Shaping a minibinder against a clostridial protein kinase

The binder covers a surface made of a target helix and its neighbouring loops, where nonpolar side chains lie among charged and polar ones. The target is a protein kinase family protein from Clostridia, and the binder is a minibinder of 73 residues in three helices.

Target sequence: MISFIKNLISSQIPLPSKYSFVRYIGAGRFSKCYLITSSNNYYVLKLFRPTLLKGKMDIFFLEKEILSSIKHPSIPKIIDTIINRNIHAHILEYKSGKTIEELIFKDKYSFSRNEIYSIAKQLIDILKHIHNINIVHRDIRIPNVVLDKNQVYLIDFGMARYNNDLPYSIQEYLRS

Starting binder sequence: MSKAEDLKSLLKFLAIADEKKGKPSEEFLDEAEELLEKYKKAGDKEAAEEALKILKKLKKKAKEEEEEEEEEE

Folding the sequences together gives this model.
């Protein structure tokens, strides 16, 4: 079953030849995510659902613009975008580790007081960074926080937006 | 949605993650408060006030634990 589903998905996705399918990661409201590999490196293929594109194409392009504007080691970079007739996808940097949700519910992990402080401090530093460039994440919750040993990553900017203003770079351009 | 809503979500996340052990440091709590007051002044009043209520509960709980730890020593 799983192997058949993987093969069917892989054959339907126009993945550039340099990438190979590894496994399904999960699904959200707007997309399905797959782990892919190239030259011993891992990436995430975020494939947007066709029904999302009915009148909501701005979500796809906004995530690309937002991730492209962020330079922070704790936030996955956007590597590439695939657009053809029926397929809209982003290729994102893979951040190793487990989500807080996985740690709590699958691993039954019990966080120490020091671990909670470290996670909290790293998260507020990430939020401070993106808020300074007028980006709000809008989906801060345990499936979207990855922990790899002591390192925190904030993932899934699919709900992210500028705080009711034009992107900072566009604002600067229009002012000139 | 607003910057203060991101912080409110973070504070809710921490309040739920480990009720017995999940107390952020005083440094974190002070930094969060500074940001929320900044966002409140910038017009994000309703979300910032809700987040500040959660923050005050976290601060009160952290103080009570410090007092209990000192008494045990």
């Amino acid at each position: 079953m799983i192997s058949f589903i993987k093969n069917l998905i892989s054959s339907q996705i126009p993945l550039p030849s340099k990438y190979s399918f590894v496994r399904y990661i999960g699904a959200g409201r707007f997309s399905k995510c797959y782990l892919i590999t190239s030259s011993n490196n891992y990436y995430v293929l975020k494939l947007f659902r066709p029904t999302l594109l009915k009148g909501k194409m701005d979500i796809f392009f906004l995530e690309k613009e937002i991730l492209s504007s962020i330079k922070h080691p704790s936030i996955p970079k956007i590597i590439d975008t695939i657009i053809n007739r029926n397929i809209h996808a982003h290729i994102l940097e893979y951040k190793s580790g487990k989500t807080i949700e996985e740690l709590i519910f699958k691993d039954k992990y019990s966080f120490s007081r020091n671990e909670i402080y470290s996670i909290a401090k790293q998260l507020i530093d990430i939020l401070k960074h993106i808020h300074n460039i007028n980006i709000v994440h809008r989906d801060i919750r345990i499936p979207n926080v990855v922990l790899d040993k002591n390192q925190v990553y904030l993932i899934d900017f699919g709900m992210a937006r500028y705080n009711n203003d034009l992107p900072y770079s566009i604002q600067e351009y229009l002012r000139s | 949605m607003s910057k203060a809503e991101d912080l409110k979500s973070l504070l809710k996340f921490l309040a739920i993650a480990d009720e017995k052990k999940g107390k952020p440091s005083e440094e974190f709590l002070d930094e969060a408060e500074e940001l929320l007051e900044k966002y409140k002044k910038a017009g994000d009043k309703e979300a910032a006030e809700e987040a500040l209520k959660i923050l005050k509960k976290l601060k009160k709980k952290a103080k009570e634990e410090e007092e209990e730890e000192e008494e045990e020593e």

All structures and binding outcomes here are computed predictions, not measurements. Every change is made to the binder, and each trial is compared with the template, meaning the best design so far.

Trial 1. Leu52→Phe alters a helix 3 residue with no steady target contact. Is the target predicted to be bound more firmly? Result: No, about as firmly, so the template stays. Phe52 also makes no lasting contact, which probably explains why the extra bulk matters little.

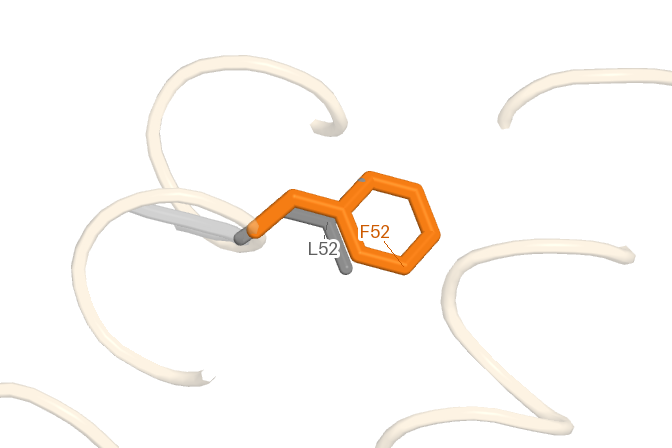
Leu52→Phe is shown with the old side chain gray and the new one orange; target residues, blue in other close-ups, are too distant to be drawn. Each close-up shows one of several predicted models, with close polar atoms joined by dashes; the text goes by what most predictions agree on, which may be fewer bonds.

Trial 2. Leu14→Met/Asp18→Ala alters helix 1, where Leu14 rests on target Ala120 and Asp18 grazes target Ile116. What happens to predicted binding strength? Result: It increases greatly, and both changes enter the template. Met14 reaches target Ile116 as well as Ala120, Ala18 has no steady contact, and binder Glu27 gains a salt bridge to target Lys121. A longer, flexible side chain and the removal of a nearby charge may both suit this nonpolar patch, but their shares cannot be separated.

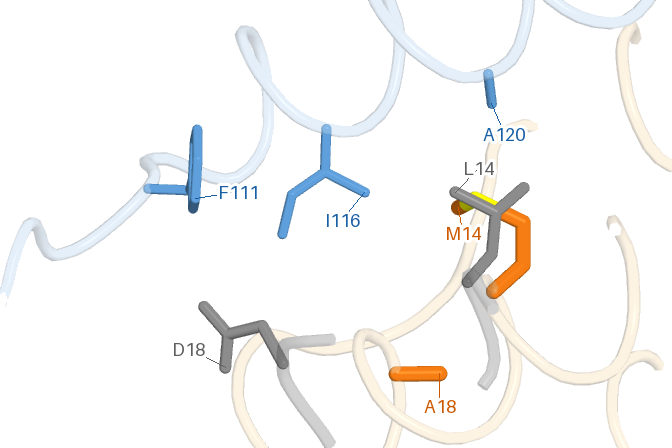
Leu14→Met/Asp18→Ala is shown with target Phe111, Ile116 and Ala120.

Trial 3. Asp6→Phe replaces a helix 1 residue that nestles among target Leu127, His131, Val136, His137 and Ile140, hydrogen bonding to His131 and the backbone of His137 and Arg138. Is the predicted effect beneficial, detrimental or neutral? Result: Strongly detrimental, and the template stays. The variant cannot be placed reliably, so its contacts are unknown. A phenyl ring cannot replace those hydrogen bonds and is probably too large for the site.

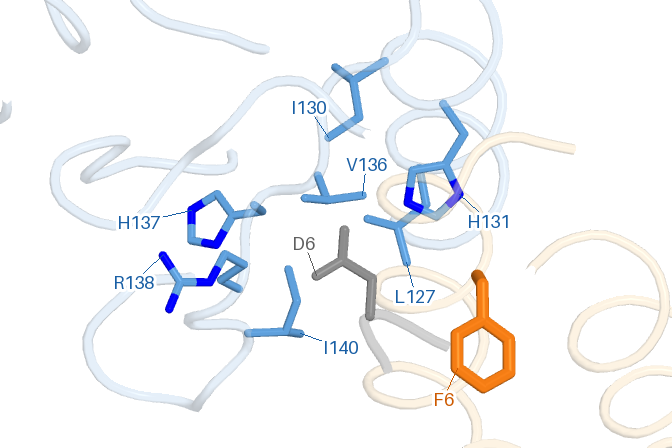
Asp6→Phe is laid onto the earlier pose beside target His131, His137 and Arg138.

Trial 4. Ala32→Arg/Leu35→Ala alters helix 2, where Ala32 brushes target Ile124 and Leu35 lies against target Ile124 and Lys128. Does the modelled binder hold the target more firmly? Result: No, far less firmly, and neither change is kept. No dependable binding arrangement emerges. Arginine may crowd the target helix while alanine removes nonpolar cover, and either could account for the loss.

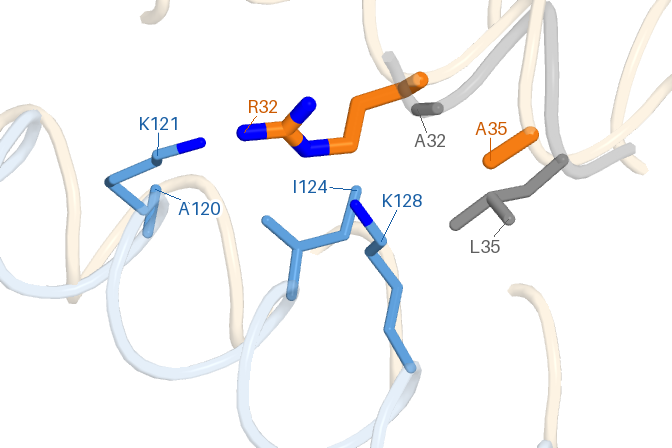
Ala32→Arg/Leu35→Ala is laid onto the earlier pose beside target Ile124 and Lys128.

Trial 5. Ala17→Val enlarges a helix 1 residue that touches target Ile116. How does predicted binding strength respond? Result: It increases, and Val17 joins the template. Valine meets target Phe111, and binder Phe13 adds contacts with target Ile119, Arg141 and Val145, although binder Glu27 loses its salt bridge. The branched nonpolar side chain probably fills the space better and may adjust how helix 1 sits.

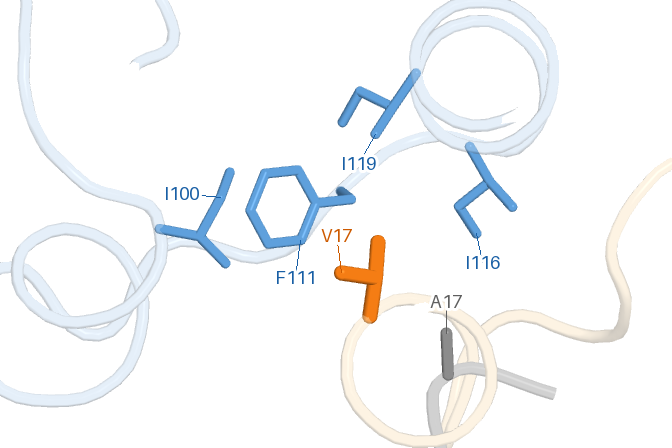
Ala17→Val is shown with target Ile100, Phe111, Ile116 and Ile119.

Trial 6. Met14→Arg/Glu31→Arg alters helices 1 and 2. Met14 touches target Ile116 and Ala120, while Glu31 rests on target Ile124, near Asp125, and forms salt bridges with Lys121 and Lys128. Which label fits the prediction: beneficial, detrimental or neutral? Result: Detrimental, and the template stays. Arg14 keeps only target Ile116. Arg31 pairs with target Asp125 but gives up the lysine bridges and sits near the like charge of Lys121. Repulsion there and a charge on the nonpolar patch may both contribute.

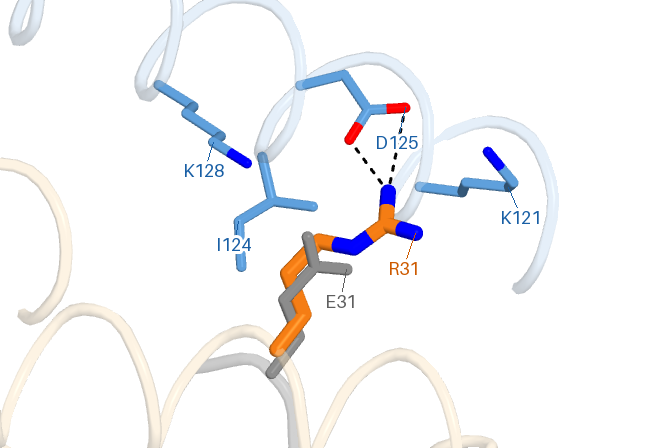
Glu31→Arg is shown with target Lys121, Ile124, Asp125 and Lys128.

Trial 7. Ile16→Lys puts a charge at a helix 1 position that leans on target Ile142. Is firmer binding predicted? Result: No, it is about as firm, and Ile16 stays. Lys16 keeps that contact, though binder Phe13 loses target Ile119. Lysine's carbon chain can probably supply the packing while its charged tip remains in water.

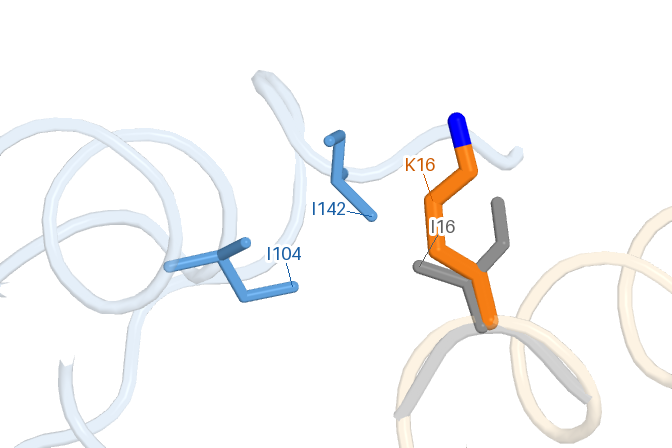
Ile16→Lys is shown with target Ile104 and Ile142.

Trial 8. Ser2→Thr adds a methyl group in the binder's opening loop, which here only skims target Val136 and Asn163. What is the impact on computed binding strength? Result: It is essentially unaffected, and Ser2 stays. Thr2 makes the same faint contacts, while binder Ser9 loses target Ile140. The position seems too peripheral for so small a change to matter.

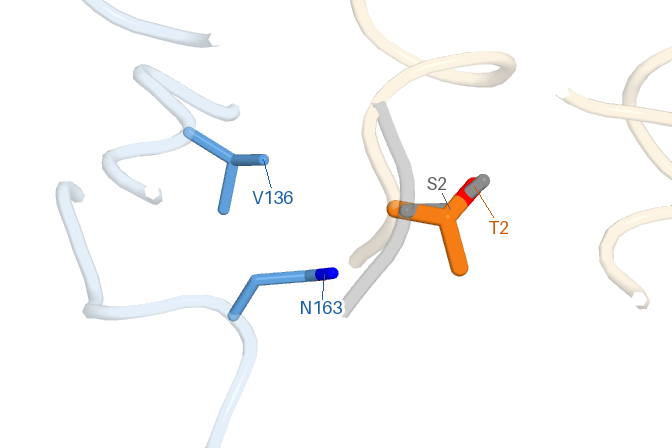
Ser2→Thr is shown with target Val136 and Asn163.

Trial 9. Leu35→Gln/Tyr39→Arg alters helix 2, where Leu35 covers target Ile124 and Lys128, and Tyr39 rests on and hydrogen bonds to target His131. Is this predicted to be beneficial, detrimental or neutral? Result: Strongly detrimental, and the template stays. Gln35 has no steady contact and Arg39 keeps only the hydrogen bond. Binder Glu31 also loses its bridge to target Lys121. Lost nonpolar packing at position 35 would fit trial 4 too, but neither trial isolates it.

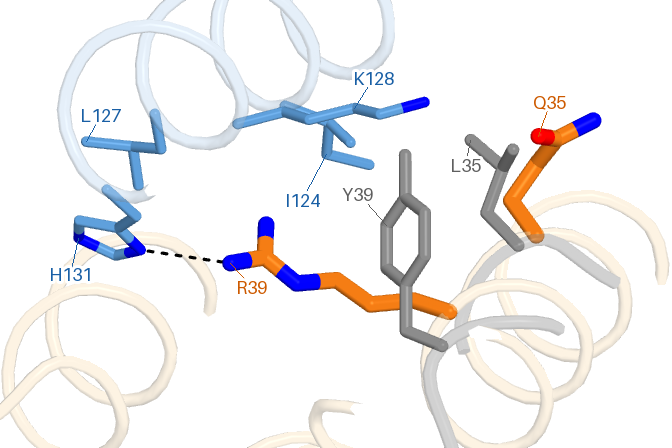
Leu35→Gln/Tyr39→Arg is shown with the old binder laid onto the new pose, beside target Ile124, Lys128 and His131.

Trial 10. Ser9→Gln/Tyr39→Glu replaces a helix 1 serine touching target Ile140 and the tyrosine on target His131. Is the target expected to be held more firmly? Result: No, about as firmly, and neither change is kept. Gln9 hydrogen bonds to the backbone of target Arg138, Asp139 and Ile140, while Glu39 makes no steady contact. The gain may offset the loss, or both positions may matter little.

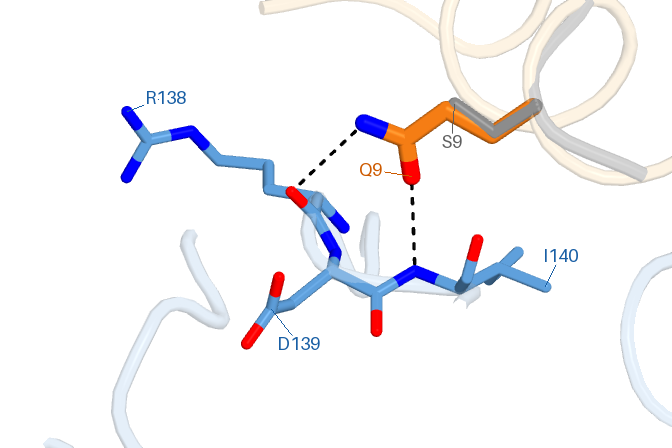
Ser9→Gln is shown with target Arg138, Asp139 and Ile140.

Trial 11. Asp6→Leu/Phe28→Ile replaces the aspartate bonded to target His131, His137 and Arg138, and a helix 2 ring lying on target Ala120 and Ile124. What becomes of predicted binding strength? Result: It decreases greatly, and the template stays. The binder's placement is too uncertain to assign contacts. Leucine is near aspartate in size but its side chain cannot hydrogen bond, a likely cost, though the change at position 28 may contribute.

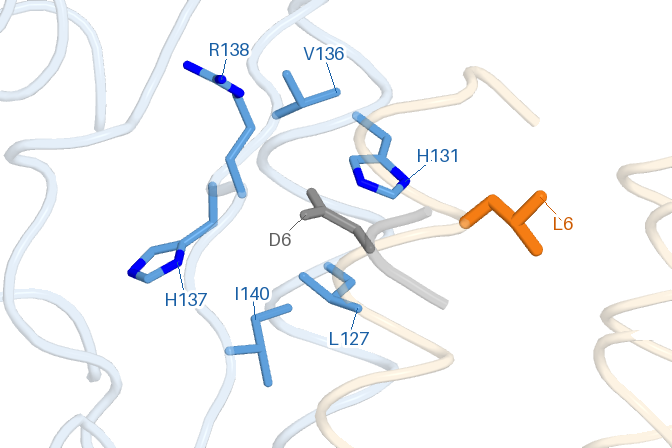
Asp6→Leu is laid onto the earlier pose beside target His131, His137 and Arg138.

Trial 12. Asp6→Asn/Leu10→Ala removes the charge from that same hydrogen-bonding residue and shortens a helix 1 leucine set against target Leu123, Ile124 and Leu127. Is the modelled effect beneficial, detrimental or neutral? Result: Strongly detrimental, and neither change is kept. Asn6 still bonds to target His131 and the Arg138 backbone but loses His137, and Ala10 reaches only target Leu123. Weaker polar anchoring and a gap in the nonpolar packing are both plausible causes.

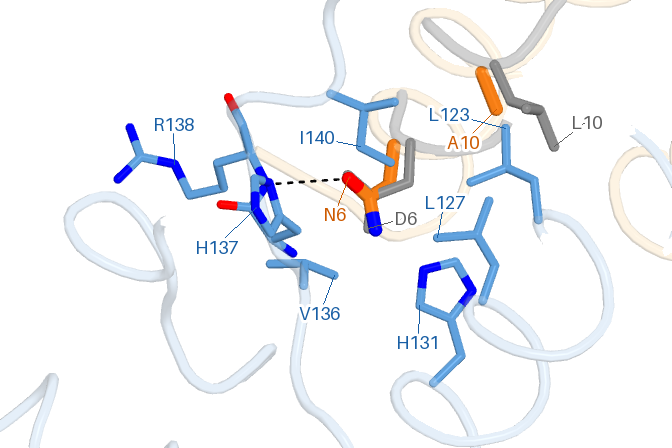
Asp6→Asn/Leu10→Ala is shown with target Leu123, Leu127, His131, His137 and Arg138.

Trial 13. Val17→Thr/Ala18→Gln makes helix 1 more polar where, in the current template, Val17 meets target Phe111 and Ala18 touches target Ile116. Is the predicted hold firmer? Result: No, it is less firm, and the template stays. Thr17 touches both target residues, but Gln18 has no steady contact and binder Met14 loses target Ile116. Polar groups probably suit this greasy patch poorly, since shedding their water is costly.

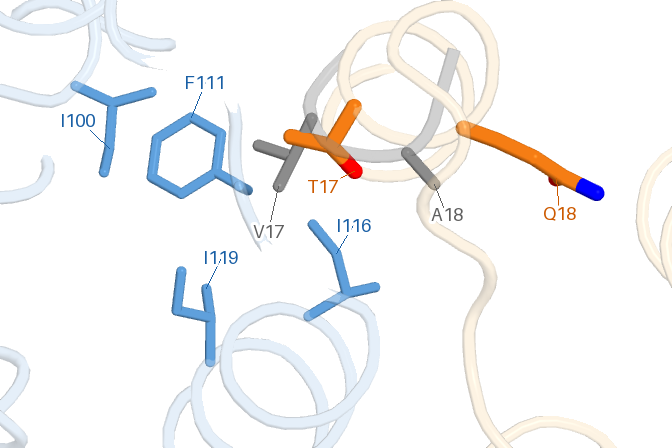
Val17→Thr/Ala18→Gln is shown with target Ile100, Phe111, Ile116 and Ile119.

Trial 14. Leu7→Ile/Phe13→Leu alters helix 1, where Leu7 grazes target Ile124 and Leu127, and Phe13 sits among target Ile100, Ile119, Leu123, Arg141, Ile142 and Val145. How is computed binding strength affected? Result: It is about the same, and the template stays. Ile7 settles against target Leu127 and His131, Leu13 lies along target Ile140, Arg141 and Ile142, and binder Val17 gains target Ile100. The new packing may make up for the ring's lost reach.

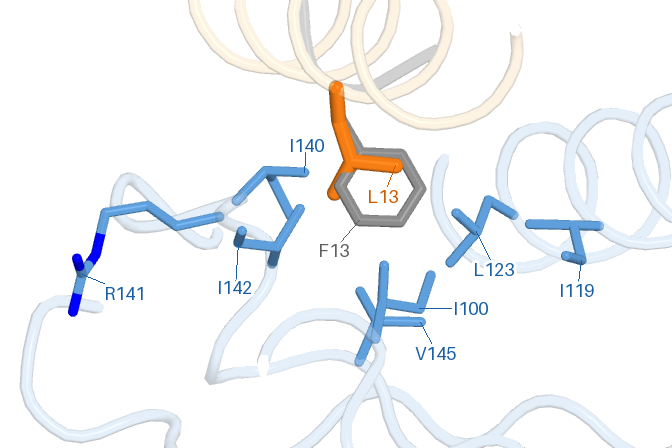
Phe13→Leu is shown with target Ile100, Ile119, Leu123, Ile140 and Ile142.

Trial 15. Lys23→Arg/Phe28→Ile replaces a loop lysine that skims target Ile116 and Tyr117, and the ring on target Ala120 and Ile124. Is the expected effect beneficial, detrimental or neutral? Result: Detrimental, and neither change is kept. Arg23 lies near the like charge of target Arg113, and Ile28 touches target Tyr117, Ala120 and Lys121 but not Ile124. Binder Met14, Ile16 and Lys21 also lose contacts. Repulsion, altered packing or both may unsettle the interface.

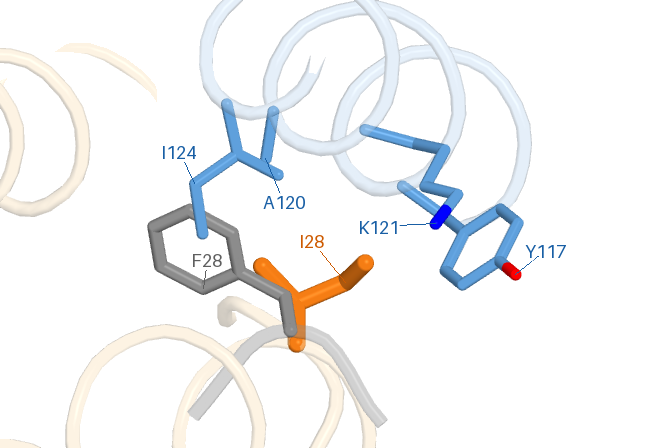
Phe28→Ile is shown with target Tyr117, Ala120, Lys121 and Ile124.

Trial 16. Asp6→Glu/Leu10→Phe enlarges the aspartate bonded to target His131, His137 and Arg138, and the leucine on target Leu123, Ile124 and Leu127. Is the target predicted to be bound more firmly? Result: No, far less firmly, and the template stays. Glu6 keeps the aspartate's contacts and Phe10 adds target Ala120, so their contacts do not explain the drop. Binder Ser9 loses target Ile140 and binder Phe28 loses target Ile124, hinting that the added bulk displaces neighbours.

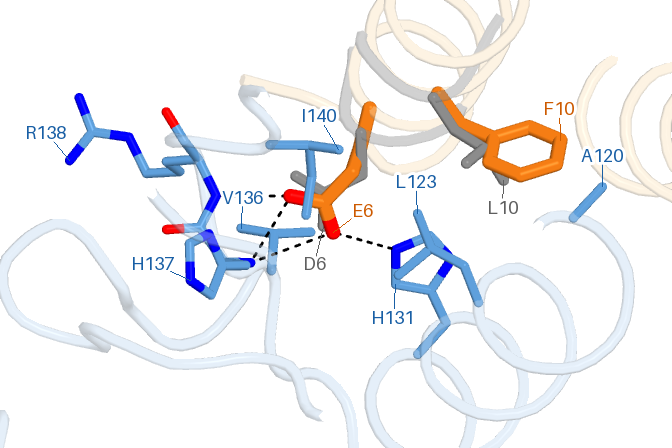
Asp6→Glu/Leu10→Phe is shown with target Ala120, Leu123, His131 and Arg138.

Trial 17. Phe13→Leu/Ser25→Pro replaces the ring reaching target Ile100, Leu123, Ile142 and their neighbours, and a loop serine touching target Tyr117. What happens to predicted binding strength? Result: It increases, and both changes enter the template. Leu13 lies along target Ile140, Arg141 and Ile142, while Pro25 covers target Ile116, Tyr117 and Ala120. Binder Lys21 gains a hydrogen bond to the backbone of target Phe111. Proline may add nonpolar surface and steady the loop. The even outcome with Leu13 in trial 14 fits that reading, but neither change is tested alone.

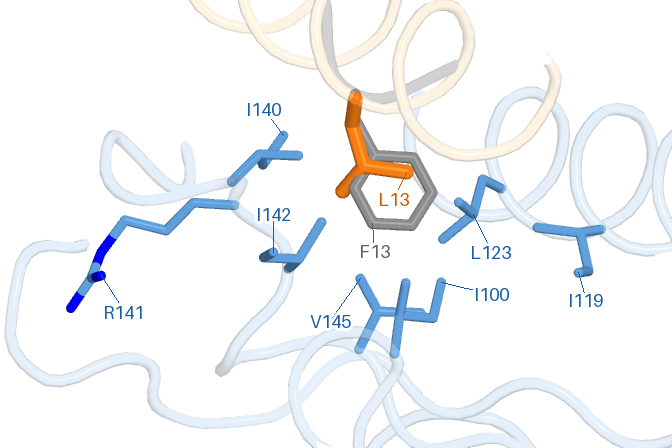
Phe13→Leu is shown with target Ile100, Leu123, Ile140, Arg141 and Ile142.

The best design overall comes from trial 17 and carries Phe13→Leu/Leu14→Met/Ala17→Val/Asp18→Ala/Ser25→Pro. It is predicted to bind far better than the starting design, and its interface is modelled with confidence.

Final binder sequence: MSKAEDLKSLLKLMAIVAEKKGKPPEEFLDEAEELLEKYKKAGDKEAAEEALKILKKLKKKAKEEEEEEEEEE

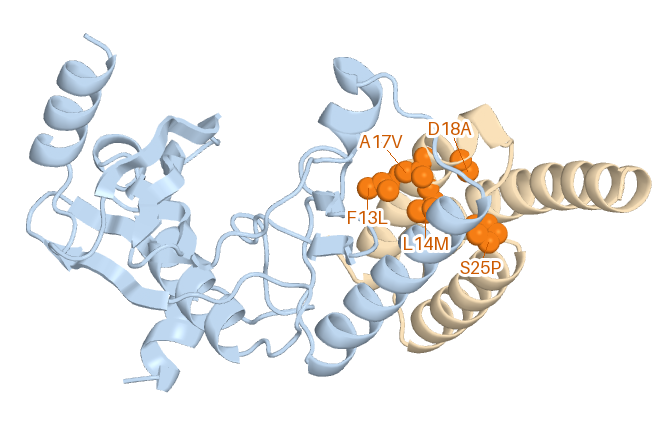
The whole final complex shows the target in pale blue and the binder in pale orange, with side chains that differ from the start as orange spheres.

The predictions favor a compact polar anchor beside a closely fitted nonpolar face. The anchor is binder Asp6, which hydrogen bonds to target His131 and the backbone of His137 and Arg138. Every variant replacing it fares far worse, although only phenylalanine is tested alone. Along the target helix from Ala120 to Lys128, the favored designs keep binder Leu10, Phe28 and Leu35 for packing, with an acidic Glu31 facing the target's lysines.

Around target Phe111, Ile116 and Tyr117, the predictions favor modest nonpolar side chains: binder Met14, Val17, Ala18 and Pro25, of which only Val17 has its benefit isolated. Binder position 13 accepts phenylalanine or leucine, and positions 2, 16 and 52 tolerate the changes tried. The combined changes argue against polar or charged groups at binder positions 14, 17 and 18, a small or polar residue at 35, resizing the pair at 6 and 10, and adding arginine near target Arg113 or Lys121.